Changing a helical minibinder against a DUF6036 domain

The target is a bacterial DUF6036 domain-containing protein.

Target sequence: MPGGALTEIFRALDDAEVRYLVVGGVAVVLHGYPRFTADLDLVLELTASNASAGIAALQTLGYRPRAPVRAEDFADEDIRASWRKEKGLTVFSLWSPSYPATEVDLFVEEPFDFGEAWSGRLDAVLDDATTVHVVGIDDLRALKAHVGRPKDVEDIAQLDAIARATLNQDEDGE

Starting binder sequence: SPEVEREIRKIARKIAALKREIQEAVARGMTKKDQKRAQKKARKILELIRQAKKKADKAEKKKLQRLKHQLLMIFLDTPVQ

The predicted pose of the binder on its target:
Amino acid sequence: MPGGALTEIFRALDDAEVRYLVVGGVAVVLHGYPRFTADLDLVLELTASNASAGIAALQTLGYRPRAPVRAEDFADEDIRASWRKEKGLTVFSLWSPSYPATEVDLFVEEPFDFGEAWSGRLDAVLDDATTVHVVGIDDLRALKAHVGRPKDVEDIAQLDAIARATLNQDEDGE
Amino acid sequence: SPEVEREIRKIARKIAALKREIQEAVARGMTKKDQKRAQKKARKILELIRQAKKKADKAEKKKLQRLKHQLLMIFLDTPVQ
């Protein structure tokens, strides 16, 4: 059985050597809290070349913007800045007719220092072909605490329980 | 260790069985009760992985970590409402 939507997305990003960090609900699951979630939230390193590579990888899977703009506009810092300032956008959303249940949300600005977060990331090795780059548990906790929805409070509690179990075992640090 | 390798195979079988259970539930319209049952079984499998890691050598720990992520991906690649 070929992989589902997220597996194919991660493979495409990995093949294109895109620097990205999974955040949001998918990150919570990959840290060890099994629950169903549909949408993918990503922070890309927002250099023009990396953002372009990320968009191109998603386009190979049929992803296109929800808004009436070009997908390539995401790679332009001036355009992202106008989206933040004039429209109050925090995420750039893409959808695909090939994966109608799985929307991809890209942050329009880095919500943390990307280099520092990258150094602290979790690499979730799924198989020989696919490694998923996930924001570290502390940065994930901080992001969810800032939002503060009831779902985020529950996720924070589960992340705290996972962090305590991980420290006690010391095996997950590979 | 033959004991840890047997546990790894047991965990792999439990993950495969859970994946089939989830696929069947999706086919008939997966309910909230189905989701909660699958999550409970996944937490139990994660605990088996945690316990096996305590006895595992480096190579066995790597296999167990891959099983952990494969289990979690079942939930991510199963869109539910």

All structures and outcomes here are computed rather than measured, so any statement about binding is a prediction.

The first trial is p.Lys54Gly, in the binder's second helix, and it is predicted to be harmless. The lysine only grazes Gln169 of the target, and the glycine stays just as marginally in touch. Removing a whole side chain and its positive charge makes no clear difference, which suggests that this position contributes little to the interface. The starting design remains the parent, the best design so far and the one on which the next change is made.

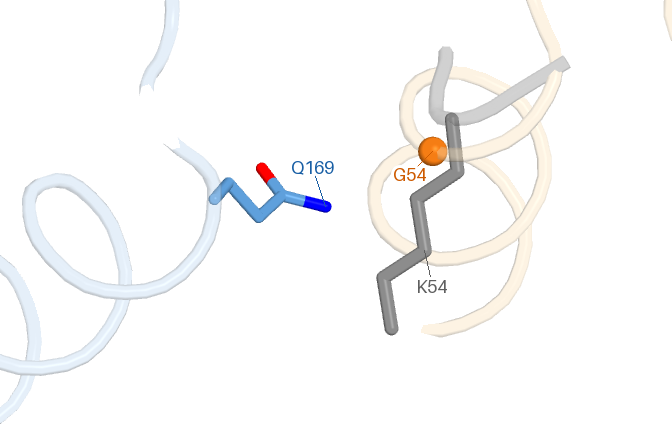
The change p.Lys54Gly near target Gln169, with the old side chain in gray, the new one in orange and target residues in blue. Dashes in these pictures mark polar contacts in a single prediction; the text counts only contacts that most of the models share.

Trial 2 makes p.Arg66Met in the binder's third helix, and the design ranks higher. The arginine forms a salt bridge with target Asp128. Methionine gives that up and lies against Leu126, on one of the target's strands, while the binder's Gln70 gains a hydrogen bond to the backbone of the same leucine. An exposed salt bridge is often worth little, because water competes for both charges. Covering a leucine with a flexible, nonpolar side chain may be the better bargain here, and the new hydrogen bond could add to it. This design becomes the parent.

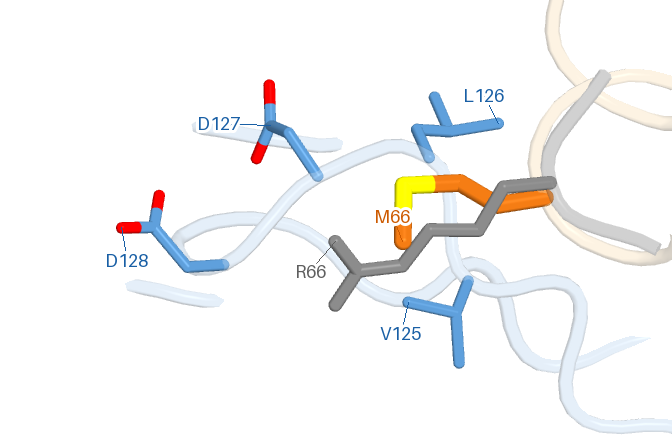
Binder position 66 in p.Arg66Met, beside target Val125, Leu126, Asp127 and Asp128.

With p.His69Asn, one turn along the same helix, trial 3 ranks about level with the parent. The histidine rests on target Ala124. Asparagine keeps that contact, reaches Val125 and forms a hydrogen bond to its backbone. The edge of a strand can offer backbone groups to a small amide, but a polar group has to shed water to use them, which may be why the extra bond brings no clear gain. The parent keeps His69.

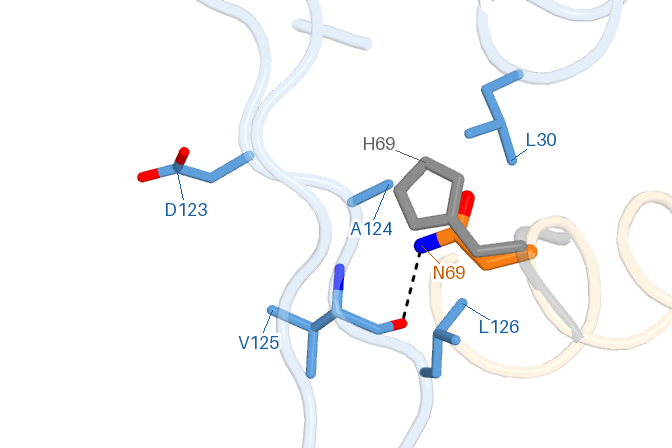
The change p.His69Asn, shown with target Leu30 and the stretch from Asp123 to Leu126.

In trial 4, p.Asp77Glu at the end of the binder's third helix is computed to be unfavorable. The aspartate sits against target Gly4 and hydrogen bonds to the backbone of Gly4, Leu6 and Thr7, as well as to the Thr7 side chain. This is the start of a target helix, where free backbone NH groups make a natural home for a carboxylate. Glutamate makes a similar set of bonds, with Ala5 replacing Leu6 as a backbone partner. Elsewhere, however, the binder's Met73 loses target Leu6 and Thr7, and its Met66 loses Leu126. The likely reading is that the longer side chain reaches the same site only by easing the binder's helix away from its nonpolar contacts. Asp77 stays.

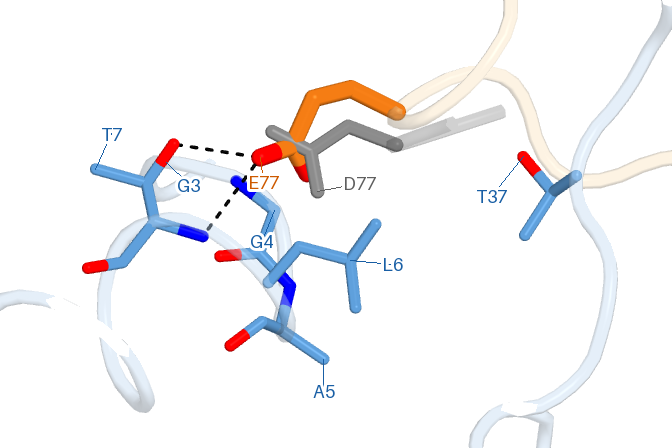
Binder position 77 in p.Asp77Glu, with target Gly3 through Thr7 and Thr37.

Trial 5, p.Met73Glu, is predicted to be harmful. In the parent, this methionine of the third helix nestles among target Leu6, Thr7, Phe10 and Leu126, a largely nonpolar patch where a helix meets a strand. The glutamate leaves that patch and touches only the target's Met1, and the binder shifts on the target. Binder residues Met66, His69 and Gln70 lose their hold on the strand, although Gln39 picks up contacts with target Phe36. Burying a charge among greasy side chains is costly, so the shift plausibly reflects a site that cannot take a carboxylate. The change is dropped.

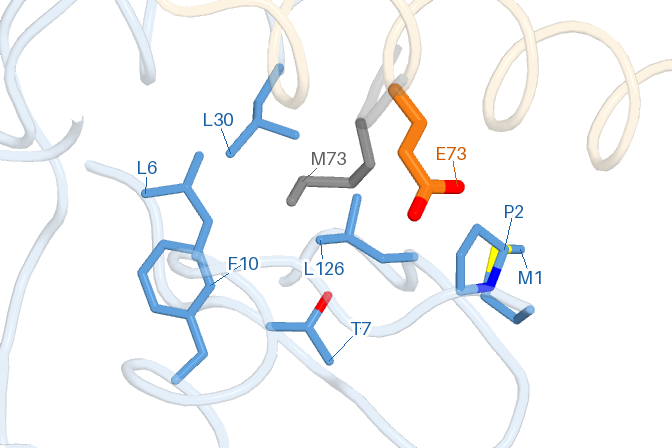
The change p.Met73Glu amid target Met1, Pro2, Leu6, Thr7, Phe10, Leu30 and Leu126.

Trial 6 returns to binder position 66 with p.Met66Asp, which ranks lower than the parent. Where methionine covers target Leu126, the short aspartate just brushes Val125. The hydrogen bond from binder Gln70 disappears, as do the contacts of binder Met73 with target Leu6 and Thr7. Aspartate also brings negative charge close to the target's Asp127 and Asp128. Since both arginine and aspartate do less well than methionine, this spot seems to reward nonpolar reach more than a charge of either sign. Met66 is retained.

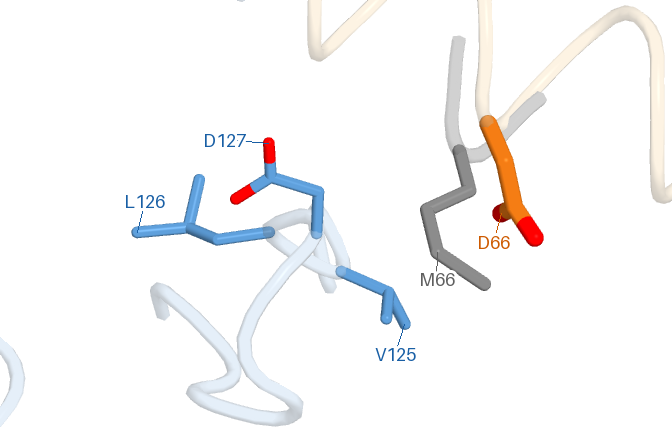
Binder position 66 in p.Met66Asp, next to target Val125, Leu126 and Asp127.

Next comes p.Phe75Tyr in the third helix, and trial 7 is computed to be strongly unfavorable. The phenylalanine lies along a target loop made of Pro34, Arg35 and Phe36, and the tyrosine touches the very same residues. The differences show up in the binder's second helix, where Ala38 loses target Phe36, Gln39 loses Arg35 and Arg43 loses Pro34, while Gln39 gains a hydrogen bond to the Pro34 backbone. Perhaps the added hydroxyl finds neither room nor a partner and disturbs how the binder closes around the loop, though the contacts alone do not account for so large a drop. The parent is unchanged.

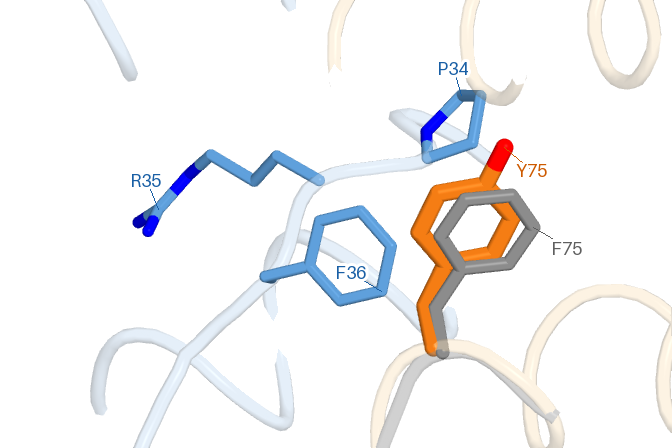
The change p.Phe75Tyr against target Pro34, Arg35 and Phe36.

Trial 8 tests the neighboring position with p.Leu76Tyr, and the design ranks far lower. The leucine sits against target Leu6, Val26, Val29 and Leu30, a nonpolar surface formed by helices. Tyrosine keeps Leu6 and Val26 but leaves the other two, extending toward Thr37, Ala38, Asp39 and Thr102 and hydrogen bonding to the backbone of target Ala38. Meanwhile the binder's Gln39, Arg43 and Met73 each give up a contact, though Gln39 again finds the Pro34 backbone. The ring appears too large for the leucine's place and is pushed into more polar surroundings. Touching more of the target does not amount to a better fit, and the change is discarded.

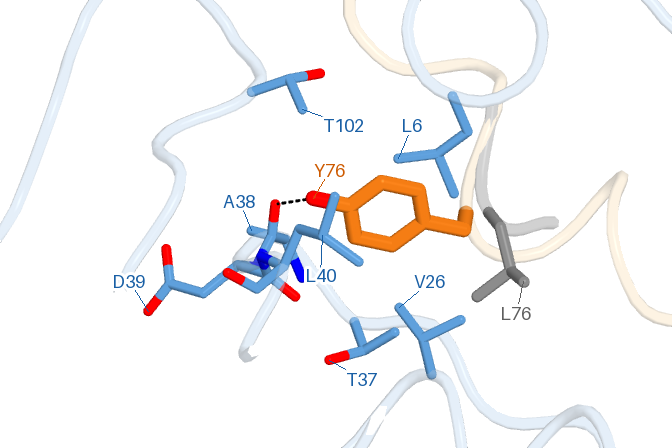
Binder position 76 in p.Leu76Tyr, with target Leu6, Val26, Thr37 through Leu40, and Thr102.

For trial 9 the change is p.Lys61Arg, early in the third helix, and it is predicted to be harmless. The lysine forms a salt bridge with Glu174, the target's last residue, whereas the arginine has only a glancing contact with Asp172. Chain ends are often mobile and bathed in water, so a charge pair there probably counts for little. With no gain, the parent keeps Lys61.

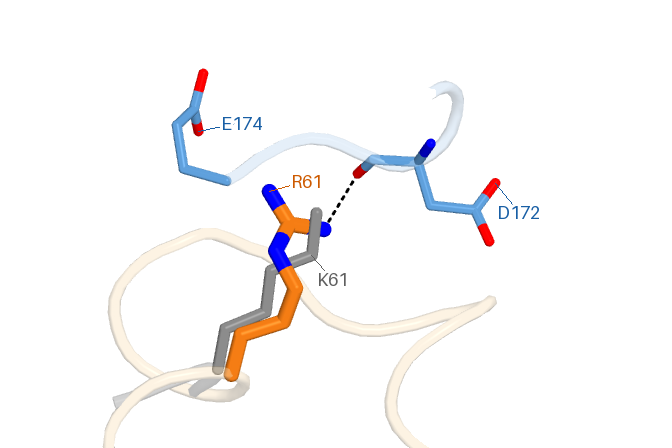
The change p.Lys61Arg near target Asp172 and Glu174.

Trial 10 puts p.Gln39Met into the second helix, and it ranks neither clearly higher nor lower. The glutamine leans on target Arg35, and methionine spreads across Pro34, Arg35 and Phe36. The wider nonpolar contact brings no evident benefit, for reasons the contacts do not reveal. This position seems to accept a long, uncharged side chain whether it is polar or not. Gln39 remains.

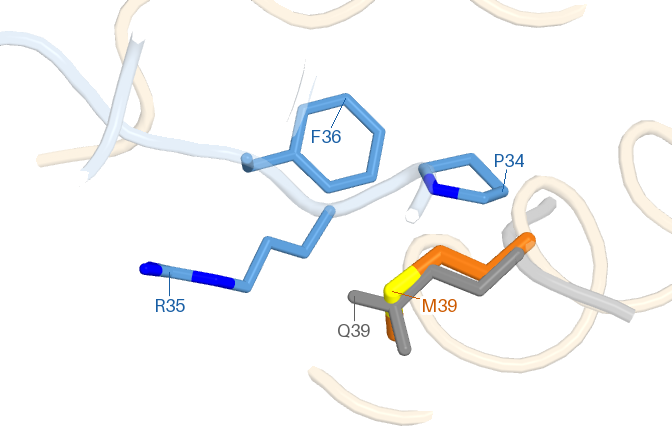
Binder position 39 in p.Gln39Met, alongside target Pro34, Arg35 and Phe36.

In the binder's C-terminal tail, trial 11 makes p.Val80Trp, which is computed to be about neutral. Valine touches target Phe36. Tryptophan does too, and it also reaches Thr37 and hydrogen bonds to its backbone. Binder Gln39 gains its bond to the Pro34 backbone, but binder Thr78 loses contact with Phe36. The tail evidently has space for a big ring, which may simply trade one way of covering the loop for another. The change is not carried forward.

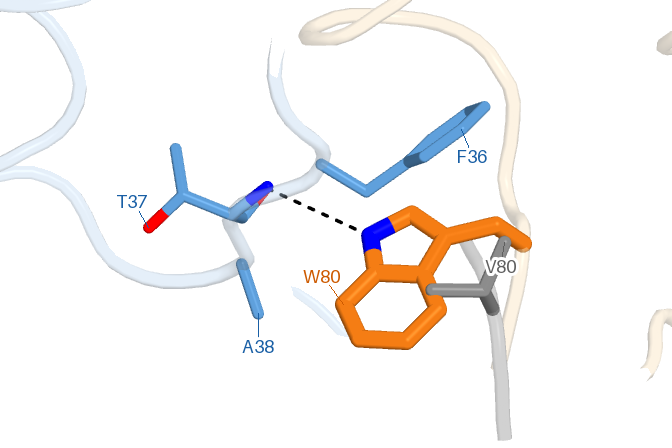
The change p.Val80Trp beside target Phe36, Thr37 and Ala38.

Trial 12 shortens a side chain in the second helix with p.Leu46Val, and this is predicted to be harmful. Both leucine and valine touch target Pro34, but the rest of the interface adjusts. Binder Gln39 gains contacts with Phe36 and His69 with Val125, while Met66 and Gln70 let go of target Leu126 and Met73 loses Leu6. One interpretation is that the binder has to tilt for the shorter valine to meet the proline, at the expense of the third helix. Valine is also less at ease in a helix than leucine. Leu46 stays.

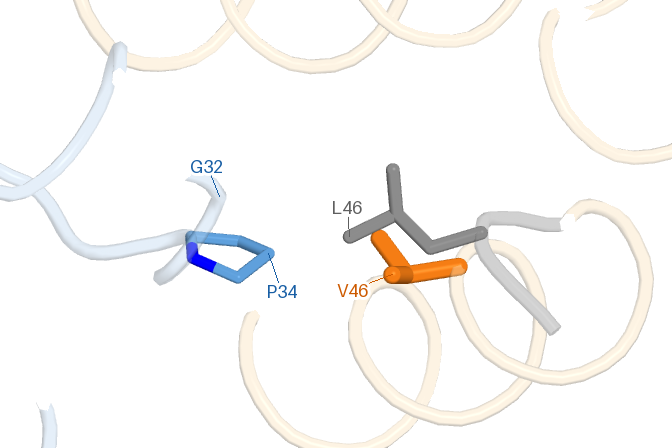
Binder position 46 in p.Leu46Val, with target Gly32 and Pro34.

At the same position, p.Leu46Arg in trial 13 ranks much lower than the parent. Arginine gives up the leucine's packing against target Pro34 and instead hydrogen bonds to the backbone of Gly32. That bond seems poor compensation for uncovering the proline ring and bringing a charge to a nonpolar contact. Together with the valine result, this suggests that the position needs both nonpolar character and sufficient length. The parent again keeps its leucine.

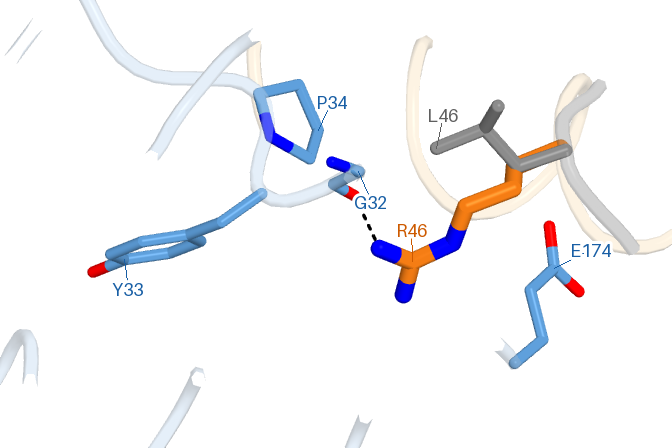
The change p.Leu46Arg, shown with target Gly32, Tyr33, Pro34 and Glu174.

Trial 14 is p.Leu76Ala in the third helix, and it is computed to be favorable. Alanine keeps the leucine's contacts with target Val26 and Val29 but no longer reaches Leu6 or Leu30. Around it, binder Met66 gains target Val125, Gln70 settles against Leu126, and Gln39 hydrogen bonds to the Pro34 backbone, while Arg43 loses Pro34 and Met73 loses Thr7. With tyrosine far below leucine and alanine above it, space here looks tight: even leucine may prop the helix off the target, and a methyl group may let it seat better. This design becomes the parent.

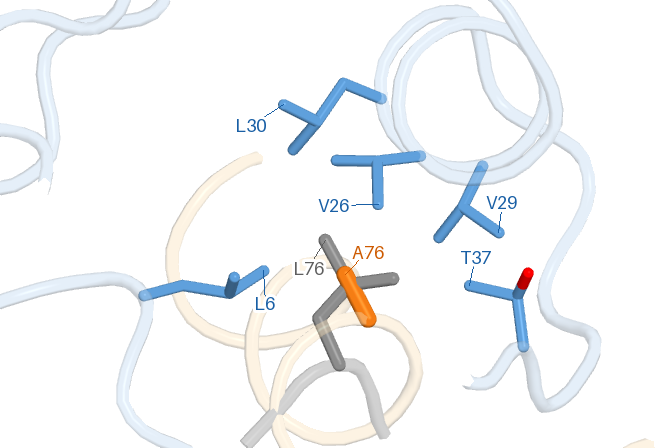
Binder position 76 in p.Leu76Ala, among target Leu6, Val26, Val29, Leu30 and Thr37.

On that parent, trial 15 makes p.Phe75Ile, which is predicted to be harmless. Isoleucine keeps the phenylalanine's contacts with target Pro34, Arg35 and Phe36 and adds Val29. Nearby gains and losses appear to cancel: binder Gln39 moves its backbone hydrogen bond from Pro34 to Phe36 and Arg43 regains Pro34, while Ile22 loses Phe36 and Ala76 loses Val26. An aromatic ring therefore seems unnecessary here, and tyrosine's poor showing may come from its polar tip or extra length. Phe75 is kept.

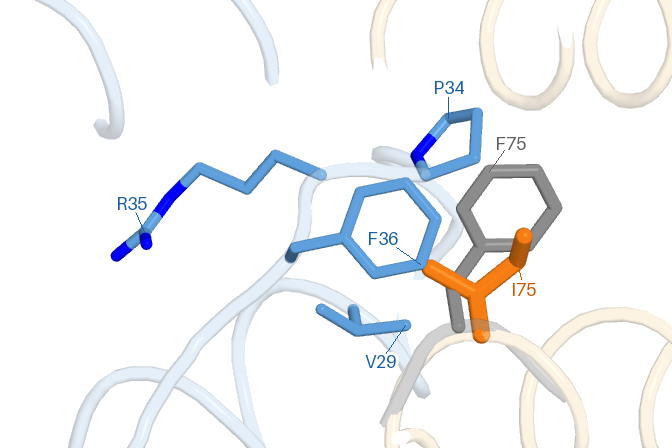
The change p.Phe75Ile against target Val29, Pro34, Arg35 and Phe36.

The best design overall is the one from trial 14, carrying p.Arg66Met + p.Leu76Ala. It ranks far higher than the starting design, and its interface is predicted with confidence.

Final binder sequence: SPEVEREIRKIARKIAALKREIQEAVARGMTKKDQKRAQKKARKILELIRQAKKKADKAEKKKLQMLKHQLLMIFADTPVQ

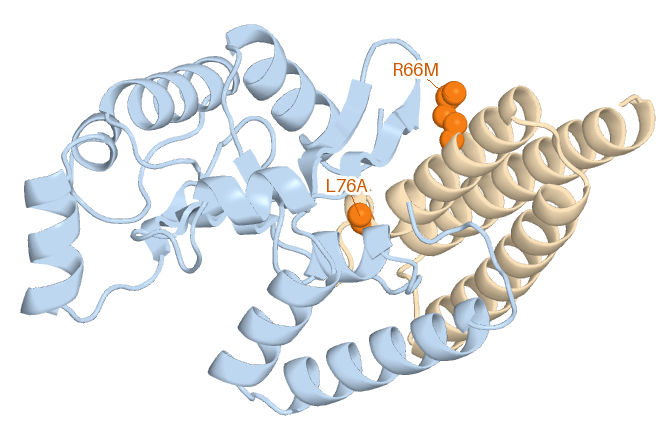
The whole final complex, with the target in pale blue, the binder in pale orange and the side chains that differ from the start as orange spheres.

For this target, the predictions favor a close, mostly nonpolar fit around the loop from Pro34 to Phe36 and across the neighboring helices and strand. At the loop, they favor leucine at binder position 46 to cover Pro34, and phenylalanine or isoleucine at position 75. Binder Ile22, Met30, Gln35, Ala38, Ala42, Leu72 and Thr78 also line this region, though they were never varied. Along the third helix, they favor methionine at 66 against target Val125 and Leu126, methionine at 73 against Leu6, Phe10 and Leu126, and a small alanine at 76 facing Val26 and Val29. Polar groups fit where they meet the target's backbone, as with the short Asp77 at the start of a target helix and Gln70 at the strand.

The predictions disfavor charge at binder positions 46, 66 and 73, tyrosine at 75 or 76, a shorter side chain at 46 and a longer one at 77. Positions 39, 54, 61, 69 and 80 tolerate the substitutions tried without clear gain. An added hydrogen bond or salt bridge is no guarantee of better predicted binding here, and the designs that fare best are those whose side chains suit the size and polarity of the space they fill.